Mutations in a nanobody modelled against a Chloroflexota adhesin

A lone arginine is the only charged residue in a site otherwise made largely of aliphatic and small polar side chains on β-strands. The site belongs to the target, an adhesin from Chloroflexota, and the binder is a nanobody. All structures and binding changes here are computed predictions, not measurements.

Target sequence: MIKVTERAREELKKILSDNTDNPEESLRLAATAQGQLGLAIDVELPGDQVVEHEGSKVLLVQEELAVMLLGITLDVEDAPEGPRLIIISEP

Starting nanobody: QVQLQESGGGLVQPGGSLRLSCAASGDIFSIEDVGWYRQSPGKQRELVATISSFGLVFHVYSVKGRFTISRENAKNAWYLQMNSLKPEDTGVYYCHAVLRGGGESWGQGTQVTVSS

Predicted structure:
Amino acid sequence: MIKVTERAREELKKILSDNTDNPEESLRLAATAQGQLGLAIDVELPGDQVVEHEGSKVLLVQEELAVMLLGITLDVEDAPEGPRLIIISEP
Amino acid sequence: QVQLQESGGGLVQPGGSLRLSCAASGDIFSIEDVGWYRQSPGKQRELVATISSFGLVFHVYSVKGRFTISRENAKNAWYLQMNSLKPEDTGVYYCHAVLRGGGESWGQGTQVTVSS
């Protein structure tokens, strides 16, 4: 299971609310064909791991991907342009 | 249909800094994700950092805290700020774009040499 910090849950909720009014939509963490991780707007599917924040479903991760991301944390770092989502991997 | 051009490489001493730039032209609206890769002599090209849709950032462990990827959408440009450079950072640095539909584009590369 991927770890998602409180700061990251807050940021995910902000991004989601800025990009959709549909309560059935959430952000999905997915791998591209090139293996890079990215976010997309999607709806929950059977087998998804779901991350919630204040009653909202803010992140969806397919179960197989969540297993491959053990040891990965989704966090936020402060940057001059504001907070930004980061992926932290441990050795 | 997307052209990427890197700049900003050079020779620096250990502990120094460089800022790489990647300028995109062509079908820039198709660009979804951008990354920096590097290839050291005798090794395969390896990922350094990515910035993905909605601003999700990843840096490989060896450069975490030293390198920072960033994006300036108004200029269709991406940057890699490299601080605290080490000799093992020496290599050719490539800008890479993932395009809508699964395609990709690579720049020509810019040489970074860290040597005393």

Numbering is sequential along each chain, and all mutations are in the binder. Initially, binder CDR2 lies along the target strand bearing that arginine, Arg84, while CDR3 meets target Gln34.

The first design makes Ser52Asn in CDR2, where the serine grazes target Leu37 and Gly38. Owing to this mutation, the predicted complex weakens greatly. No reliable binding mode emerges, possibly because the larger amide does not fit against the target strand.

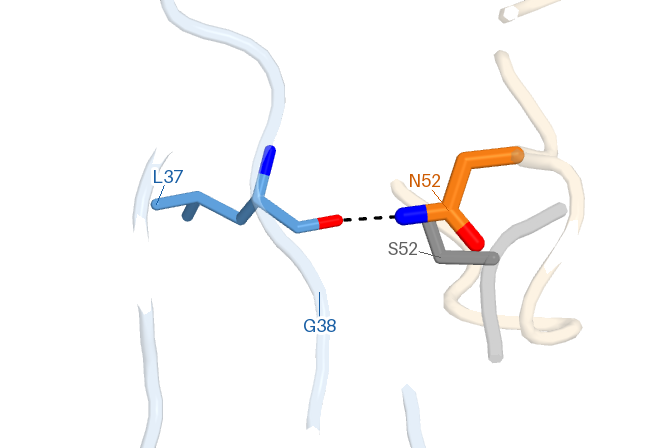
Ser52Asn beside target Leu37 and Gly38, with the old side chain gray, the new one orange and target residues blue. Only one of the repeated predictions is pictured each time, with dashes for its possible hydrogen bonds; the description keeps to bonds found in a majority of the models.

Ser52Ile puts a branched hydrocarbon at the same lightly touching position. It counts as a heavy loss for predicted binding. The binder cannot be placed with confidence, which suggests that size matters here more than polarity.

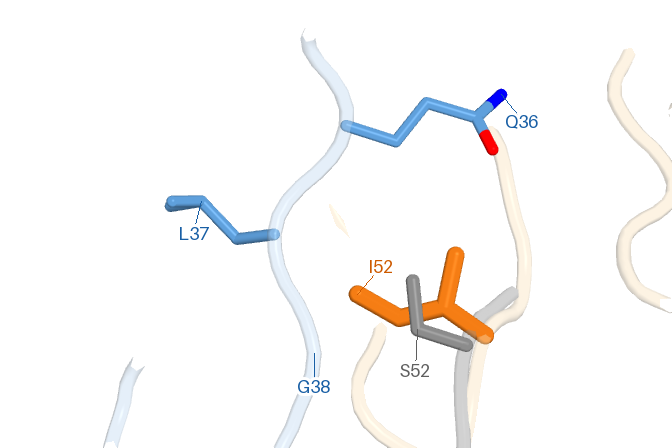
Ser52Ile with target Gln36, Leu37 and Gly38.

Leu56His changes a CDR2 leucine nestled among target Gly38, Leu39, Leu85, Ile86 and Ile87. With histidine, the binder likely ranks far below the starting design. Its position is uncertain, and a polar ring probably suits these hydrophobic surroundings poorly.

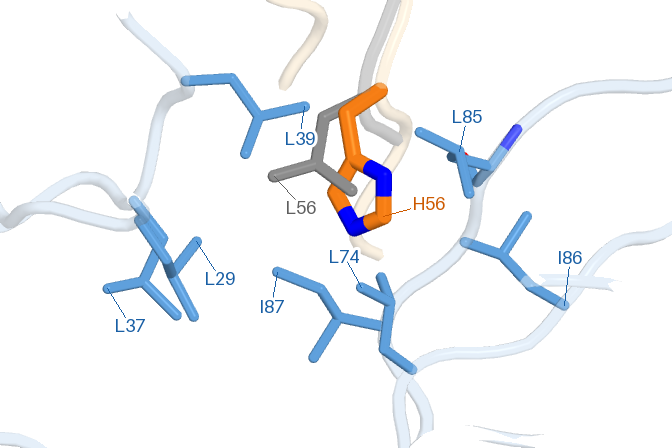
Leu56His, overlaid on the earlier pose, among target Leu39, Leu85 and Ile87.

Ser52Trp replaces the serine beside target Leu37 and Gly38 with the largest side chain. This variant is predicted to lower affinity sharply. No dependable complex results, consistent with limited room at position 52.

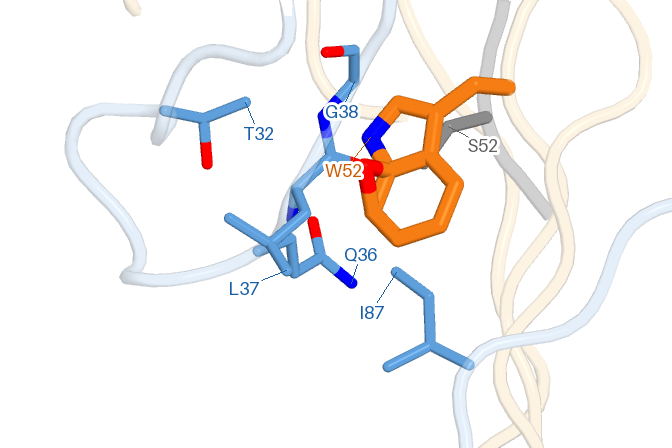
Ser52Trp near target Gln36, Leu37 and Gly38.

Gly55Asp adds an acid at a CDR2 glycine that just reaches target Leu85. Predicted binding goes up, and this becomes the best design so far. Asp55 lightly touches target Arg84 and Leu85, while binder Phe54 loses its packing against target Ala40. Attraction to the arginine may help, although no salt bridge is evident.

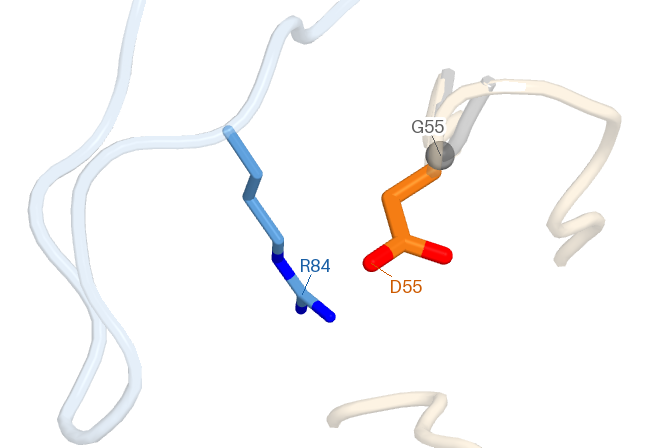
Gly55Asp with target Arg84.

On that background, the next design combines Phe54Trp, Val57Leu, Gly102Arg and Gly103Asp. In CDR2, Phe54 sits against target Ile15, Asn19, Leu27, Leu39 and Ile41, while Val57 rests on target Arg84 and shares backbone hydrogen bonds with Leu85 and Ile87. In CDR3, the Gly102 backbone hydrogen-bonds to target Gln34, which Gly103 brushes. Swapping in all four gives a much weaker binder in the prediction. The new contacts are unresolved, and no single mutation can be blamed.

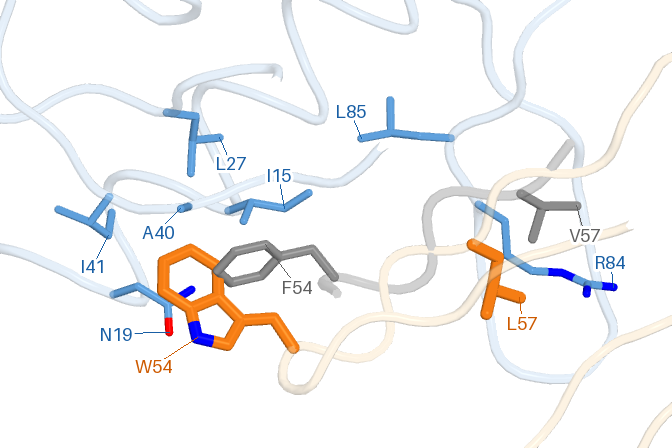
Phe54Trp and Val57Leu with target Ile15, Asn19, Leu27, Arg84 and Leu85.

Phe54Ile, Leu56Pro, Val57Thr and Phe58Ile together alter the CDR2 stretch whose contacts run from target Ile15 through Leu39 to Ile87. As a result, the modelled complex weakens severely, with no clear arrangement. Proline may distort the strand pairing and smaller side chains may leave gaps, but these effects cannot be separated.

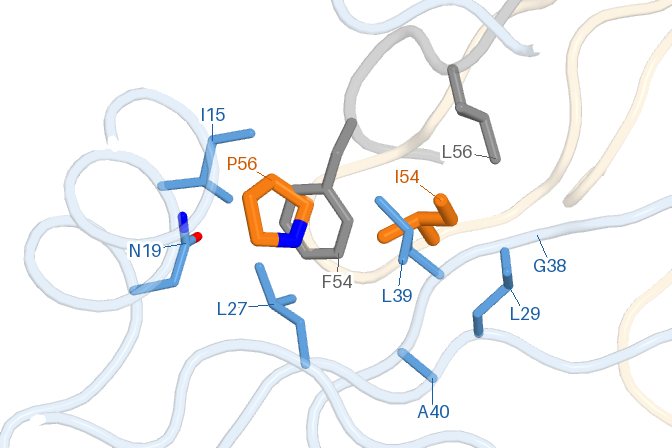
Phe54Ile and Leu56Pro, overlaid on the earlier pose, with target Ile15, Leu27, Gly38 and Leu39.

Phe54Leu alone removes the ring lying between target helix residues Ile15 and Asn19 and strand residues Leu27, Leu39 and Ile41. It is a major setback for predicted binding. The binder has no trustworthy placement, perhaps because leucine fills this hollow incompletely.

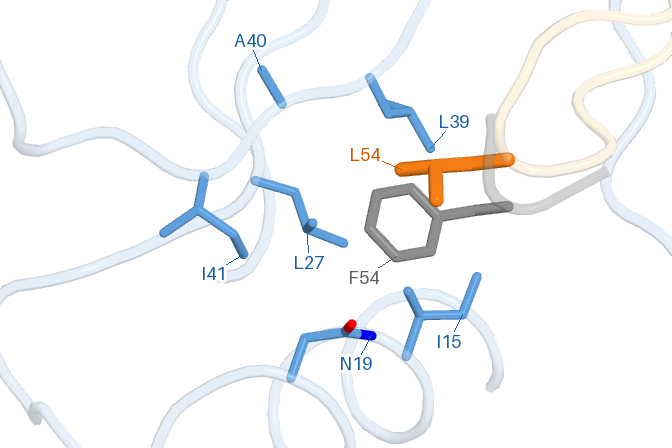
Phe54Leu among target Ile15, Asn19, Leu27, Leu39 and Ile41.

Phe54Met offers the same hollow a flexible hydrophobic chain. With it, the binder likely falls far below the best design so far. The complex is again poorly defined, suggesting that the ring's shape matters beyond its hydrophobicity.

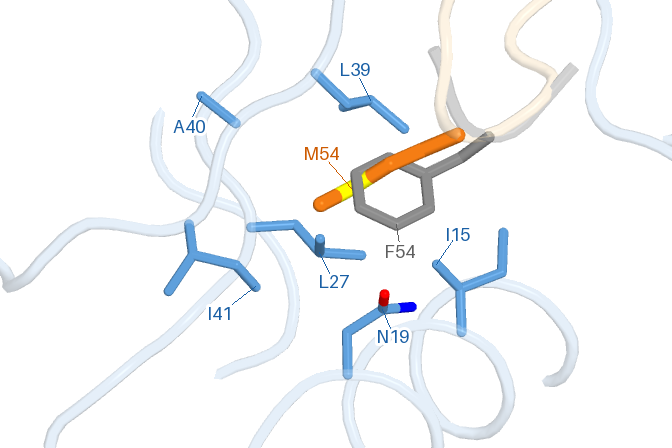
Phe54Met among target Ile15, Asn19, Leu27, Leu39 and Ile41.

Asp33Val changes a CDR1 acid in marginal contact with target Thr32 and Gln36. The variant is predicted to enhance affinity and is carried forward. Val33 lies against target Gln36, and plausibly costs less to shield from water than a carboxylate. The gain comes even though binder Ser52 and Ser53 lose hydrogen bonds to the target backbone at Leu37 and Leu39, and binder Tyr61 no longer rests on target Pro91.

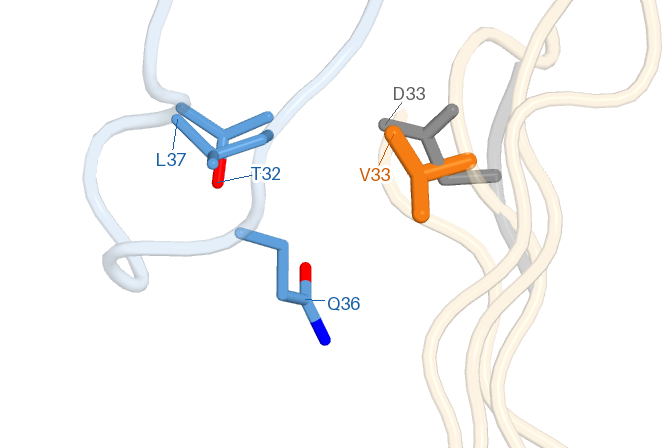
Asp33Val with target Thr32, Gln36 and Leu37.

Gly102Phe and Glu104Ser alter two CDR3 residues that at this stage only skim target Gln34. Predicted binding goes down, and the pair is dropped. Phe102 leans on target Ala33, and Ser104 keeps a faint contact with Gln34. These contacts do not explain the decline.

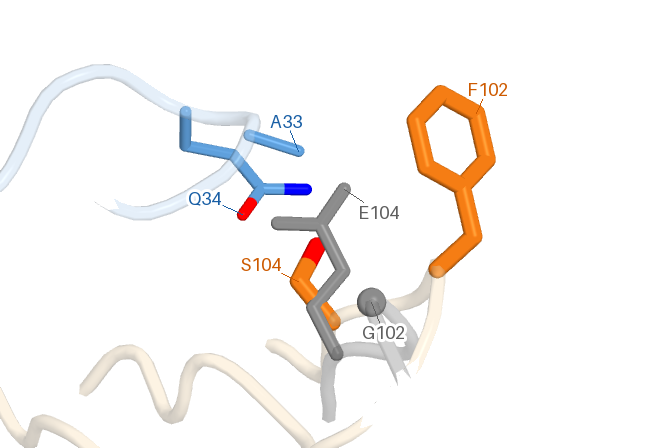
Gly102Phe and Glu104Ser beside target Ala33 and Gln34.

The next design pairs Phe58Tyr, at a CDR2 ring resting on target Ile87, with Val98Ala, at a CDR3 valine against target Thr32 and Gln34. With both swapped in, the binder is expected to be stronger, and both are kept. Tyr58 still meets Ile87, while Ala98 retains only Thr32. Binder Val33 now also reaches target Thr32, and the binder's Gly103 backbone hydrogen-bonds to target Gln34. Alanine may let the loops settle closer, though either mutation could be responsible.

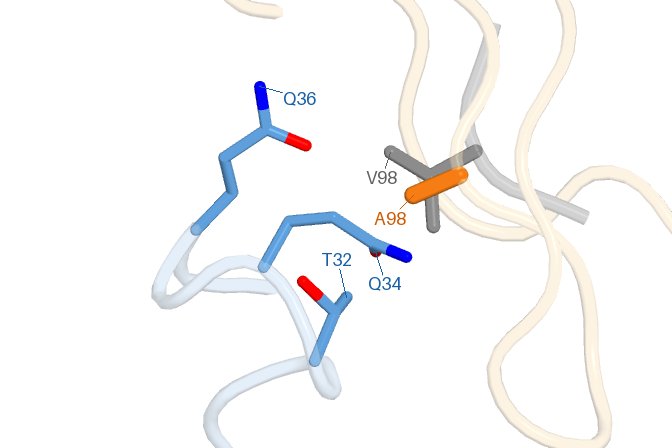
Val98Ala with target Thr32, Gln34 and Gln36.

Asp55Phe and His96Gln change two peripheral contacts, the first with target Leu85 and the second, in CDR3, with target Gln34 and Gln36. Owing to the pair, the predicted complex weakens greatly. No credible geometry remains to show which mutation does the harm.

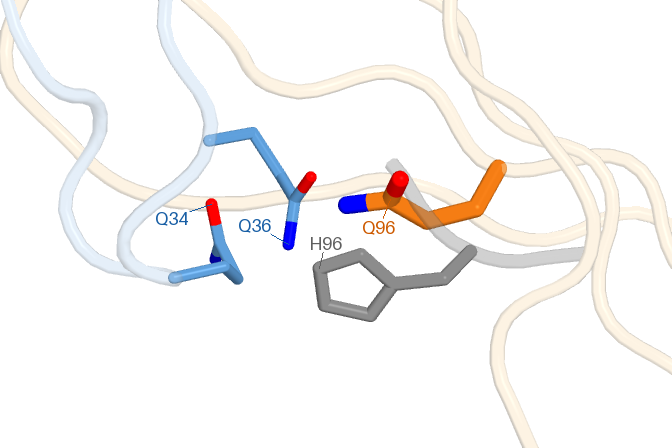
His96Gln near target Gln34 and Gln36.

Phe29Ser, Ser53Lys, Val57Ile and Gly103Arg span all three CDRs. Phe29 has no consistent target contact, Ser53 grazes target Leu39, Val57 lies against target Arg84, and Gly103 makes its backbone bond to target Gln34. The set counts as a gain for predicted binding and becomes the best design so far. Ile57 keeps the Arg84 contact and the strand pairing and adds target Ile86, while binder Leu56 picks up target Leu37. Ser29 and Lys53 engage no more than their predecessors, and Arg103 loses the hydrogen bond. Fuller hydrophobic packing is a plausible cause, but no mutation is tested alone.

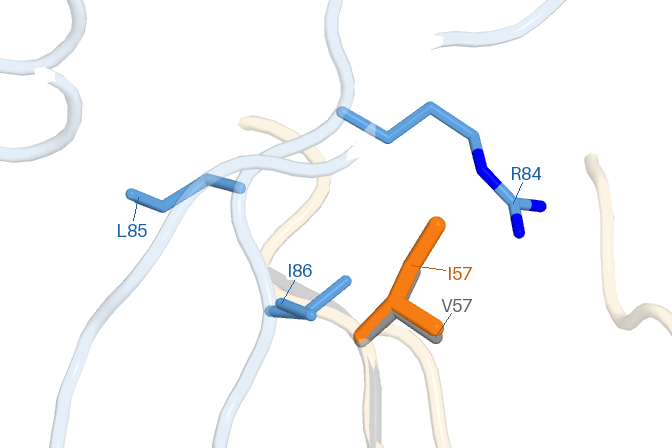
Val57Ile with target Arg84, Leu85 and Ile86.

Leu56Gln replaces the leucine now surrounded by target Leu37, Gly38, Leu39, Leu85 and Ile87. With glutamine, the binder likely ranks far below the best design so far. It finds no convincing position, probably because burying an amide among these side chains is costly.

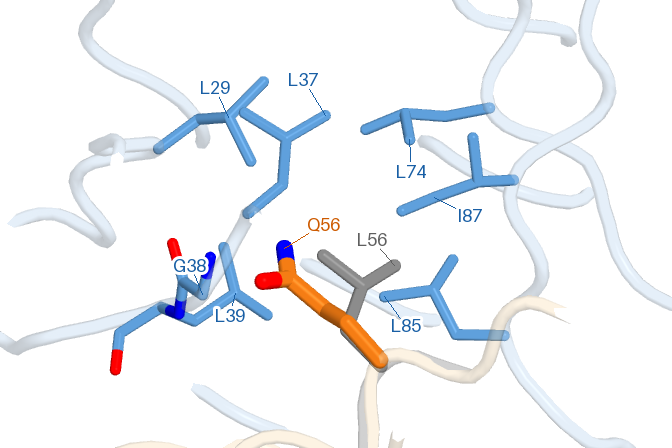
Leu56Gln, overlaid on the earlier pose, among target Leu37, Leu39, Leu85 and Ile87.

Tyr58Trp enlarges the ring resting on target Ile87. The variant is predicted to leave affinity about the same, so tyrosine stays. Trp58 makes the same contact, which suggests room for different aromatic rings.

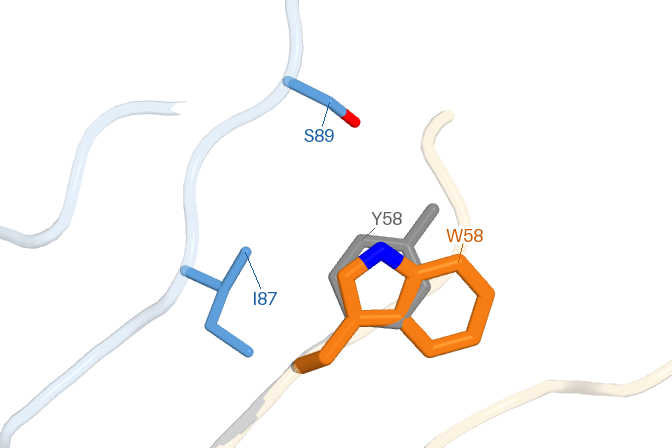
Tyr58Trp beside target Ile87 and Ser89.

Ser52Thr adds a methyl group to the serine, which now sits against target Gly38. Predicted binding is essentially flat, and serine is retained. Thr52 keeps that contact, binder Leu56 trades target Leu37 and Gly38 for Leu74 and Ile86, and binder Val33 loses target Thr32. Threonine seems small enough to be accommodated by local adjustment.

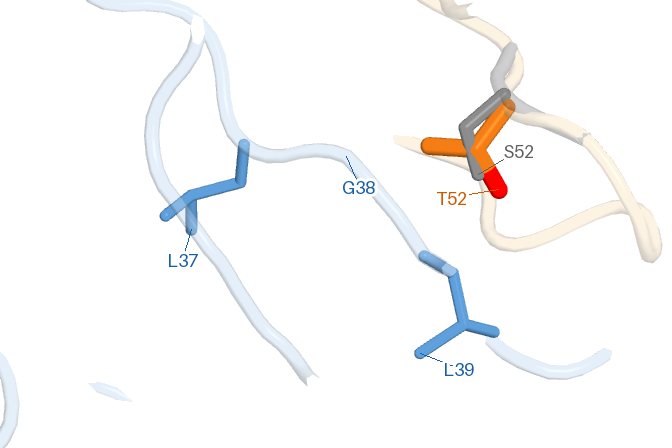
Ser52Thr with target Leu37, Gly38 and Leu39.

Leu56Tyr puts a phenol where leucine contacts target Leu37, Gly38, Leu39, Leu85 and Ile87. The swap yields a far weaker binder in the prediction and is not kept. No well-defined complex appears; tyrosine is probably too bulky and, like histidine and glutamine, brings a polar group into a hydrophobic groove.

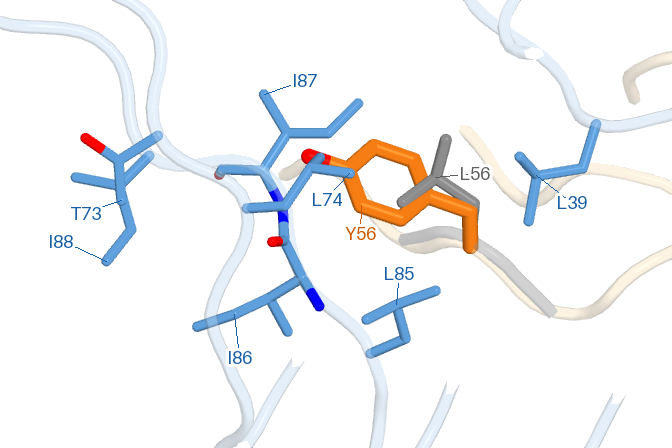
Leu56Tyr, overlaid on the earlier pose, among target Leu39, Leu74, Leu85 and Ile87.

The best design overall carries Phe29Ser, Asp33Val, Ser53Lys, Gly55Asp, Val57Ile, Phe58Tyr, Val98Ala and Gly103Arg. It is predicted to bind far better than the starting nanobody, with a confidently modelled interface.

Final sequence: QVQLQESGGGLVQPGGSLRLSCAASGDISSIEVVGWYRQSPGKQRELVATISKFDLIYHVYSVKGRFTISRENAKNAWYLQMNSLKPEDTGVYYCHAALRGGRESWGQGTQVTVSS

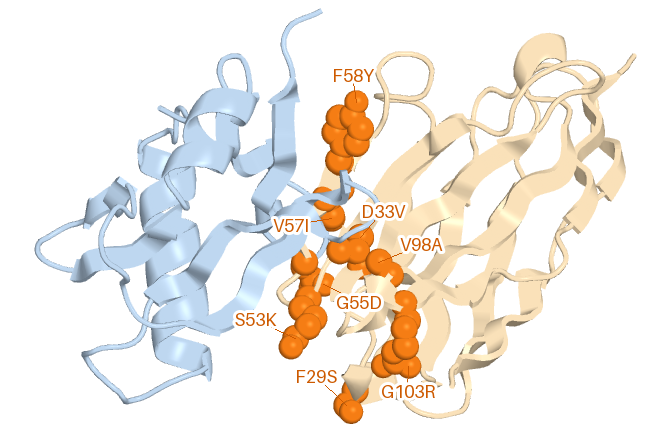
The final complex, with the target pale blue, the binder pale orange and side chains that differ from the start as orange spheres.

Against this target, the predictions favor an interface carried by CDR2. Binder Phe54 fills the hollow between the target's helix and strands, and Leu56 occupies the aliphatic groove around target Leu39 and Leu85. A β-branched hydrophobic residue at binder position 57, here isoleucine, covers target Arg84 and Ile86 while its backbone pairs with Leu85 and Ile87. Position 58 accepts several aromatic rings against target Ile87, position 52 suits serine or threonine, and position 55 does better with aspartate than glycine.

Beside this core, the predictions favor valine over aspartate at binder position 33, facing target Thr32 and Gln36. Binder framework residues Tyr37 and Thr50 also engage Gln36, while in CDR3, Ala98 meets target Thr32, and Gly102 and Glu104 meet target Gln34. The changes most clearly disfavored are side chains larger than threonine at binder position 52, non-aromatic replacements at 54, and polar or bulky aromatic residues at 56.